The target is a DUF1844 domain-containing protein from Bacteria. The starting design was an 83-residue minibinder rich in charged residues, with two helices joined by a loop. It had no confident placement on the target, so its starting contacts could not be described. Structures and outcomes alike were computed, not measured: the effects reported here are what a structure prediction model leads one to expect, and real binding may differ.

Target sequence: MKSEEVGSKPGSENQADEKLLALDFSTFVLSLSTTALYQMGRVPDPETGAKIEPNRVIAQQTIDTIEMLREKTRGNLEPDEAKLIDSLLYELRLQFVEPAD

Starting design: DKDKEKEEEEELLKIIRRQIYQLEKYIEILEFLLKRVKSKDGDGDPDPDNSDFLKEKLKKYKEYLKENKEMFKEVYDKIKEDD

Each design below was compared with the parent sequence, meaning the best version reached up to that point.

## Design 1: p.Gln19Leu

The first design replaced a polar residue in binder helix 1 with a nonpolar one. It was expected to be a weaker binder than the parent sequence, and the substitution was not kept. Neither version had a confident placement, so no contact could be credited or blamed. The change exchanged an amide side chain, able to hydrogen-bond, for a purely nonpolar one, but the structures do not show why that mattered.

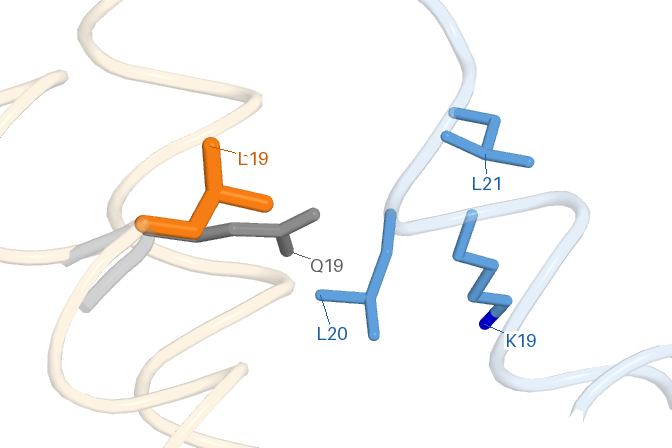
Close-up of p.Gln19Leu, with the old side chain in gray, the new one in orange and target residues Lys19, Leu20 and Leu21 in blue. Here and below, any dashes link polar atoms that lie close in one sampled model; a bond that most other predictions lack is treated as absent in the text.

## Design 2: p.Asp49Glu + p.Lys57His

Both substitutions lay in binder helix 2. Together they were predicted to boost binding by a large margin, and both were carried into the parent sequence. A confident placement now appeared. Binder Glu49 formed a salt bridge with target Lys83, packed against it, and hydrogen-bonded to it through its own backbone. Binder His57 hydrogen-bonded to target Ser26 and packed against target Leu84. Opposite charges at Glu49 and Lys83 probably helped, but the two substitutions were made together and their shares cannot be separated.

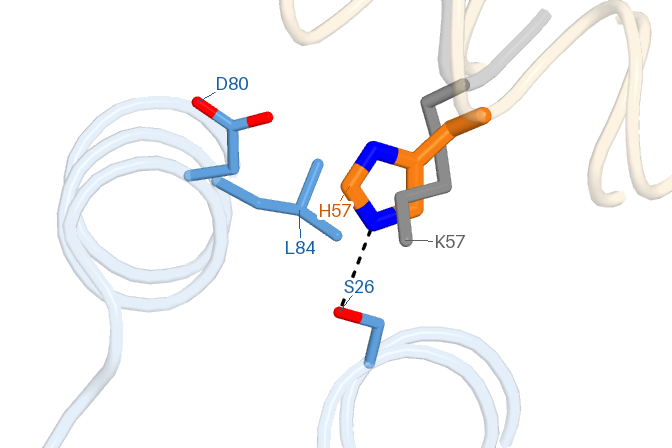
Close-up of p.Lys57His, with target residues Ser26, Asp80 and Leu84.

## Design 3: p.Lys25Leu + p.Phe53Met

This design changed one residue in each helix of the binder. It was expected to bind about as well as the parent sequence, which therefore stayed as it was. Binder Lys25 had packed against target Thr34 and Val43, whereas Leu25 made only slight contact with them. Binder Met53 kept the contacts of Phe53 with target Asp80, Lys83 and Leu84. The backbone hydrogen bond from binder Glu49 to target Lys83 disappeared. Methionine is also nonpolar, which may be why it could occupy the same surface, though the pair does not reveal what either substitution did alone.

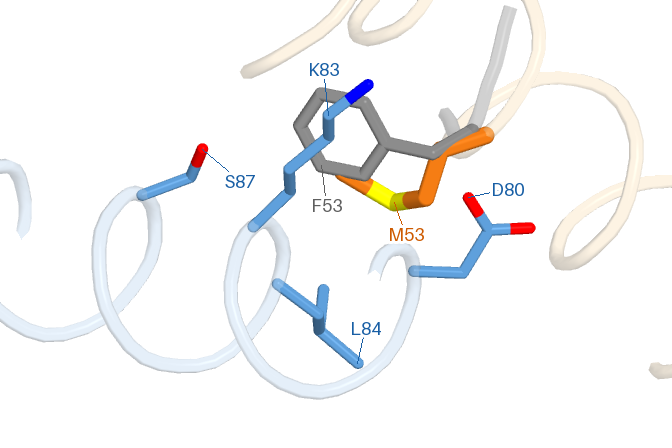
Close-up of p.Phe53Met, with target residues Asp80, Lys83, Leu84 and Ser87.

## Design 4: p.Lys25Leu

Here the helix 1 substitution was tested alone. It was predicted to boost binding, a plain improvement, and Leu25 entered the parent sequence. The new side chain packed against target Thr34 but lost the contact with target Val43 that Lys25 had made. Elsewhere, binder Arg36 came to pack against target Glu91. Removing a charge that had no acidic partner among its contacts may have helped. Since this substitution did better alone than with p.Phe53Met, the methionine probably carried a cost.

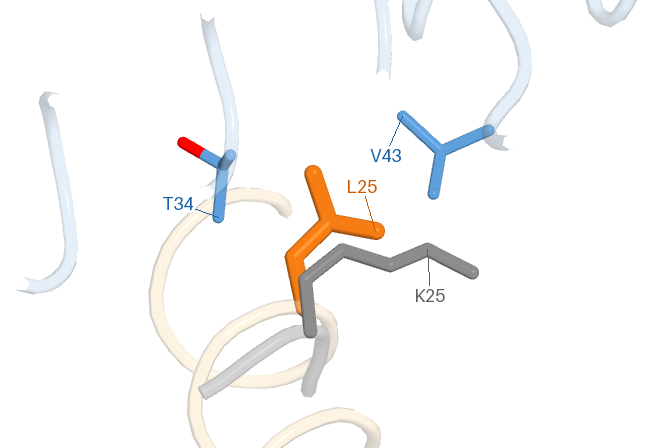
Close-up of p.Lys25Leu, with target residues Thr34 and Val43.

## Design 5: p.Tyr21Ile

This substitution replaced an aromatic residue in binder helix 1 with a smaller aliphatic one. The result was expected to be a weaker binder, and Tyr21 was retained. Tyr21 had packed against target Pro46 while its side chain hydrogen-bonded to the backbone of target Pro44. Ile21 still packed against Pro46 and also reached target Glu47, but the hydrogen bond was gone. Isoleucine has no polar group in its side chain to replace it, a likely contributor to the loss. In addition, binder Glu56 came close to target Asp80, which has the same charge, and binder Arg36 lost its packing against target Glu91.

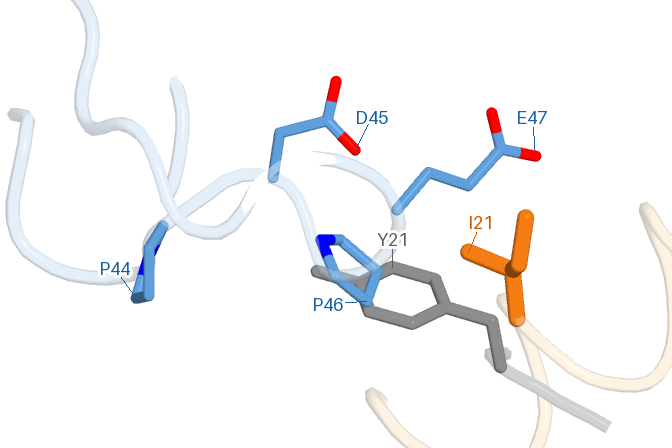
Close-up of p.Tyr21Ile, with target residues Pro44, Asp45, Pro46 and Glu47.

## Design 6: p.Leu25Met + p.Phe53Gln + p.Tyr64Ile

Three substitutions were combined, one in helix 1 and two in helix 2. Binding was predicted to diminish greatly, and none was kept. Binder Met25 packed against target Thr34 and Val43, one residue more than Leu25 had. By contrast, Gln53 kept only target Asp80 of the three residues Phe53 had covered, losing Lys83 and Leu84, and Ile64 lost the packing of Tyr64 against target Leu21. Hydrogen bonds from binder His57 to target Ser26 and from binder Tyr61 to target Thr27 also vanished. Binder Tyr26 gained one to target Ser31, and Arg36 shifted its packing from target Glu91 to Leu94. The polar amide at position 53 was probably a poor match for target Leu84, but the blame cannot be divided among the three.

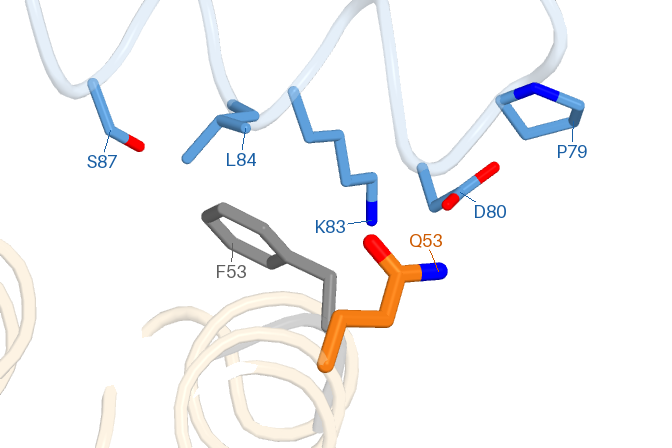
Close-up of p.Phe53Gln, with target residues Pro79, Asp80, Lys83, Leu84 and Ser87.

## Design 7: p.His57Phe

This design returned to a residue already altered in helix 2. It was expected to be a stronger binder, by a plain margin, and Phe57 joined the parent sequence. His57 had hydrogen-bonded to target Ser26 and packed against target Asp80 and Leu84. Phe57 gave up that hydrogen bond but packed against all three residues. Binder Lys60 and Tyr61 now hydrogen-bonded to Ser26 instead, while binder Met71 lost its packing against target Lys19. The larger nonpolar ring probably suited Leu84 better.

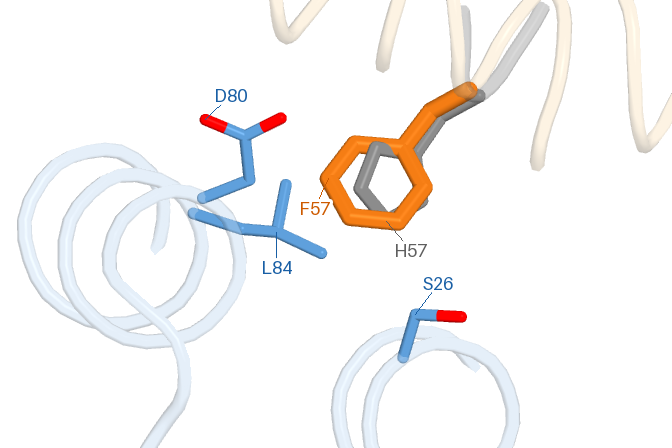
Close-up of p.His57Phe, with target residues Ser26, Asp80 and Leu84.

## Design 8: p.Leu12His + p.Leu30Met + p.Tyr64Gly

Two helix 1 substitutions were joined by one in helix 2. The combination was predicted to diminish binding, and the parent sequence was unchanged. Binder Leu12 had only grazed target Asp17, and His12 made no steady contact. Binder Met30 kept the packing of Leu30 against target Leu30 and added target Leu84. Binder Tyr64 had packed against target Leu21, but Gly64 made only marginal contact with target Lys19. Glycine has no side chain to cover Leu21, which may account for part of the loss.

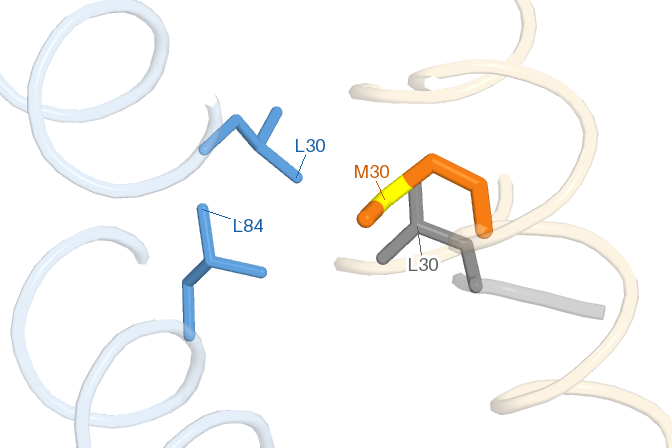
Close-up of p.Leu30Met, with target residues Leu30 and Leu84.

## Design 9: p.Leu23Ile + p.Leu30Arg + p.Lys60Ile

Two substitutions fell in helix 1 and one in helix 2. The design was expected to be a far weaker binder, and all three were dropped. In the parent sequence, binder Leu23 packed against target Leu21, and binder Leu30 against target Leu30. Binder Lys60 formed a salt bridge with target Asp24 and a hydrogen bond to target Ser26. With the substitutions, the binder no longer had a confident placement. Putting a charge against target Leu30 while removing the one that paired with Asp24 is a plausible cause, although the individual effects remain unresolved.

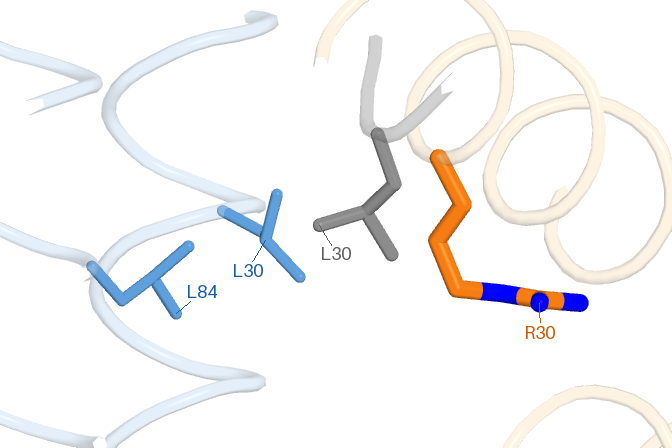
Close-up of p.Leu30Arg, with the variant laid onto the earlier design's pose and target residues Leu30 and Leu84 shown.

## Design 10: p.Tyr61His

This was a single substitution in helix 2. Binding was predicted to diminish greatly, so Tyr61 stayed. Its side chain had hydrogen-bonded to target Ser26 and Thr27, including the Thr27 backbone, and had packed against target Thr27 and Leu30. With His61, confident placement was lost altogether. Histidine is smaller and more polar than tyrosine, so it probably could not replace this mixture of packing and hydrogen bonding.

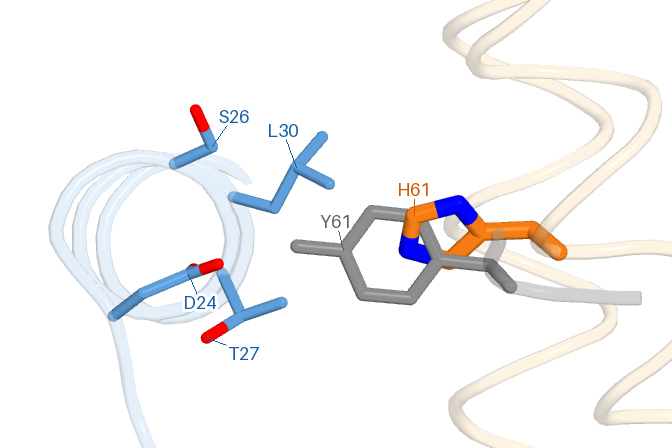
Close-up of p.Tyr61His, with target residues Asp24, Ser26, Thr27 and Leu30.

## Design 11: p.Ile29Leu + p.Leu33Met + p.Asn68His

Two nonpolar exchanges in helix 1 accompanied a polar one in helix 2. Together they were expected to make a stronger binder, a plain gain, and all three were carried forward. Binder Ile29 had packed against target Thr34 and Leu37; Leu29 packed against target Leu37 and Leu88. Binder Met33 kept the contacts of Leu33 with target Ser87, Leu88 and Glu91. Binder Asn68 had scarcely met target Leu20, whereas His68 packed against Leu20 and Leu21 and its side chain hydrogen-bonded to the Leu21 backbone. Binder Met71 also regained target Lys19. The larger ring of His68 may have helped it reach this surface, but no variant isolates its contribution.

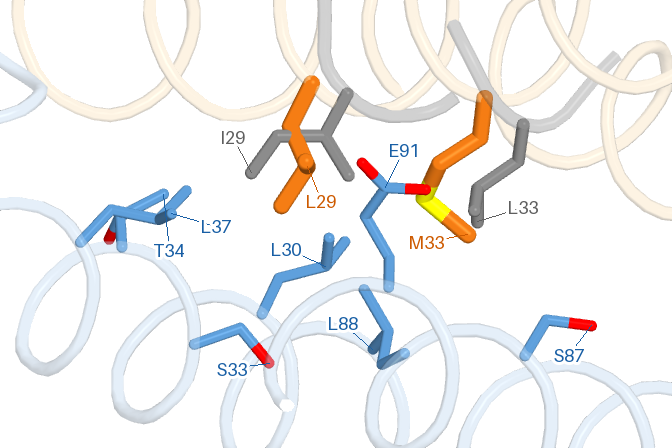
Close-up of p.Ile29Leu and p.Leu33Met, with target residues Leu30, Ser33, Thr34, Leu37, Ser87, Leu88 and Glu91.

## Design 12: p.Gln19Asn

This substitution shortened a side chain in helix 1 while keeping its amide. Predicted binding was essentially unchanged, and Gln19 was kept. Gln19 had packed against target Leu20 and Leu21 and hydrogen-bonded to the Leu21 backbone through its side chain. Asn19 retained only the packing against Leu21, and binder Met71 lost target Lys19. The contacts do not explain why these losses cost so little.

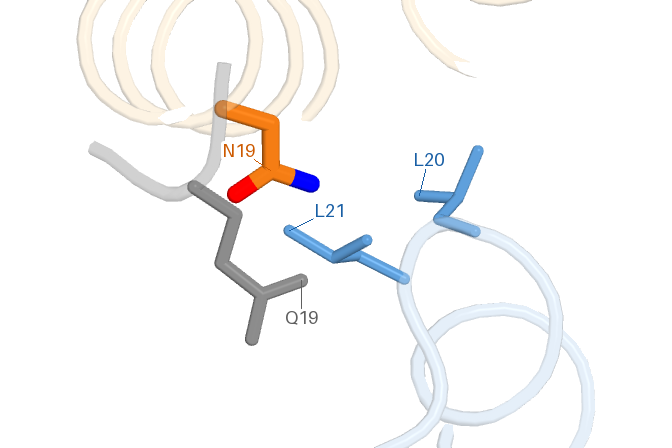
Close-up of p.Gln19Asn, with target residues Leu20 and Leu21.

## Design 13: p.Leu12Glu + p.Arg36Tyr

Both substitutions were in helix 1. The pair was expected to be a weaker binder, and neither was adopted. Binder Leu12 had packed against target Ala16, but Glu12 made no steady contact. Binder Arg36 had formed a salt bridge with target Glu91 and packed against target Leu94; Tyr36 only skimmed target Tyr90 and Leu94. Binder Gln19 also lost its hydrogen bond to the Leu21 backbone, and binder Tyr64 its packing against Leu21. Tyrosine lacks the positive charge that paired with Glu91, a probable but not isolated factor.

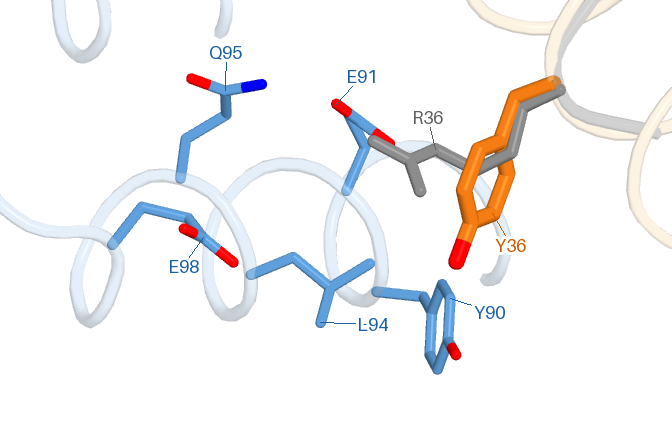
Close-up of p.Arg36Tyr, with target residues Tyr90, Glu91, Leu94, Gln95 and Glu98.

## Design 14: p.Gln19His + p.Leu25Trp

Two helix 1 residues were replaced with larger, ring-bearing ones. The design was predicted to bind about as well as the parent sequence, which was not updated. Binder His19 lost the hydrogen bond to the Leu21 backbone but packed against target Asp17 as well as Leu20 and Leu21. Binder Trp25 exchanged target Thr34 for Pro44 while keeping Val43. Contacts lost and gained may have roughly balanced.

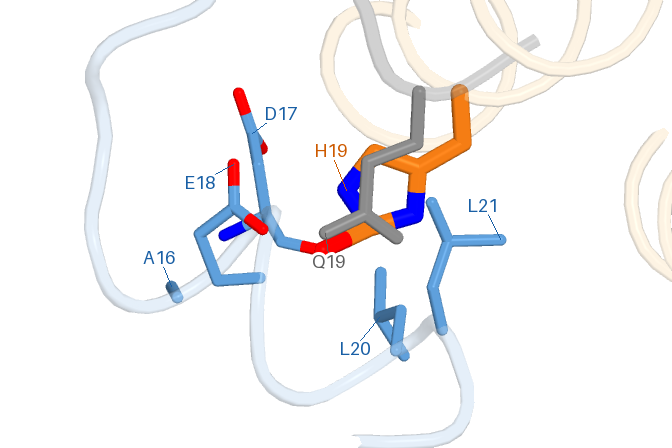
Close-up of p.Gln19His, with target residues Ala16, Asp17, Glu18, Leu20 and Leu21.

## Design 15: p.Glu5Gln

This substitution removed a negative charge near the start of helix 1. No real change in binding was predicted, and Glu5 remained. Neither side chain made steady contact with the target, which fits the neutral outcome.

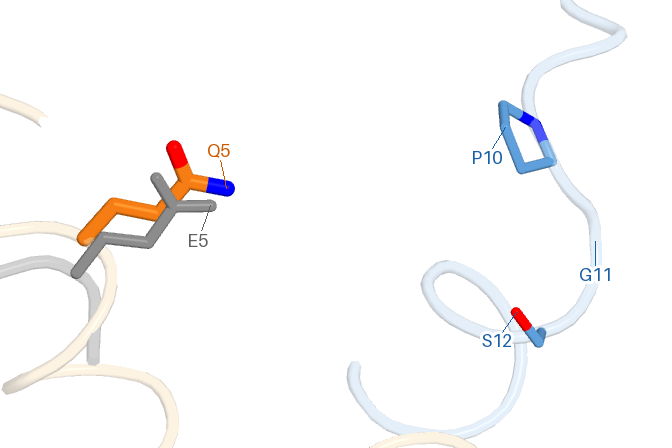
Close-up of p.Glu5Gln, with target residues Pro10, Gly11 and Ser12.

## Design 16: p.Glu5Asp + p.Ile16Phe + p.Phe57Ile

Two helix 1 substitutions were combined with one in helix 2. The design was expected to be a weaker binder, and the parent sequence stood. Position 5 again had no steady contact. Binder Phe16 packed against target Leu20, which Ile16 had only brushed. Binder Ile57 kept target Leu84 but lost Ser26 and Asp80, both covered by Phe57. Binder Lys60 and Tyr61 lost their hydrogen bonds to Ser26, and Phe53 its packing against Asp80, although Glu49 gained packing against target Lys83. The smaller side chain at position 57 probably contributed, without being proven the sole cause.

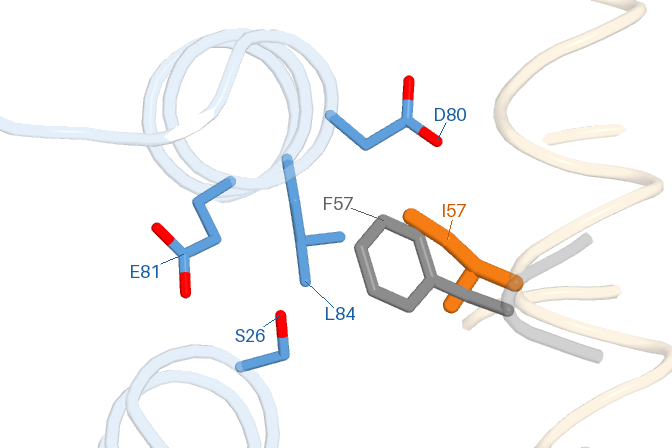
Close-up of p.Phe57Ile, with target residues Ser26, Asp80, Glu81 and Leu84.

## The best design and what this target wants

The best design overall was the parent sequence established by design 11. It combined p.Lys25Leu, p.Ile29Leu, p.Leu33Met, p.Asp49Glu, p.Lys57Phe and p.Asn68His, and was predicted to bind far more strongly than the starting design.

Final design: DKDKEKEEEEELLKIIRRQIYQLELYIELLEFMLKRVKSKDGDGDPDPENSDFLKEFLKKYKEYLKEHKEMFKEVYDKIKEDD

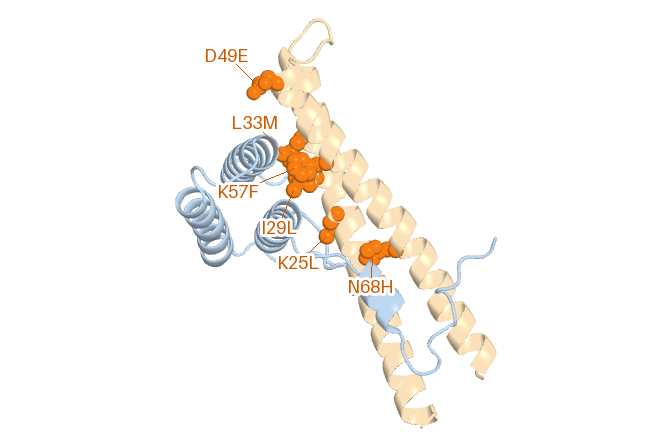
The whole final complex, with the target in pale blue, the binder in pale orange and the side chains that differ from the start as orange spheres.

The predictions favor a binder that lays two helices across the target, with nonpolar and aromatic side chains at the center and a few well-matched polar contacts around them. The clearest evidence concerns binder position 61, where tyrosine both packs and hydrogen-bonds around target Ser26, Thr27 and Leu30; histidine there was predicted to be very costly. Position 57 favors phenylalanine over histidine against target Leu84, and isoleucine looked poorer within a combination. Position 21 favors tyrosine beside target Pro44 and Pro46, and position 25 favors leucine over lysine.

Other lessons are less certain because substitutions came together. Phenylalanine at 53, leucine at 30 and tyrosine at 64 appear worth keeping over target Leu84, Leu30 and Leu21, respectively. Leucine at 29, methionine at 33 and histidine at 68 belonged to a favorable set. Charge pairing also seems useful: Lys60 with target Asp24, and Arg36 with target Glu91.

Position 19 tolerated asparagine, and histidine in a pair, but leucine was unfavorable in the starting design. Position 5, away from the interface, offers little to gain. The main things to avoid are charges set against target leucines, loss of matched charges, and small or polar replacements for the central aromatic residues.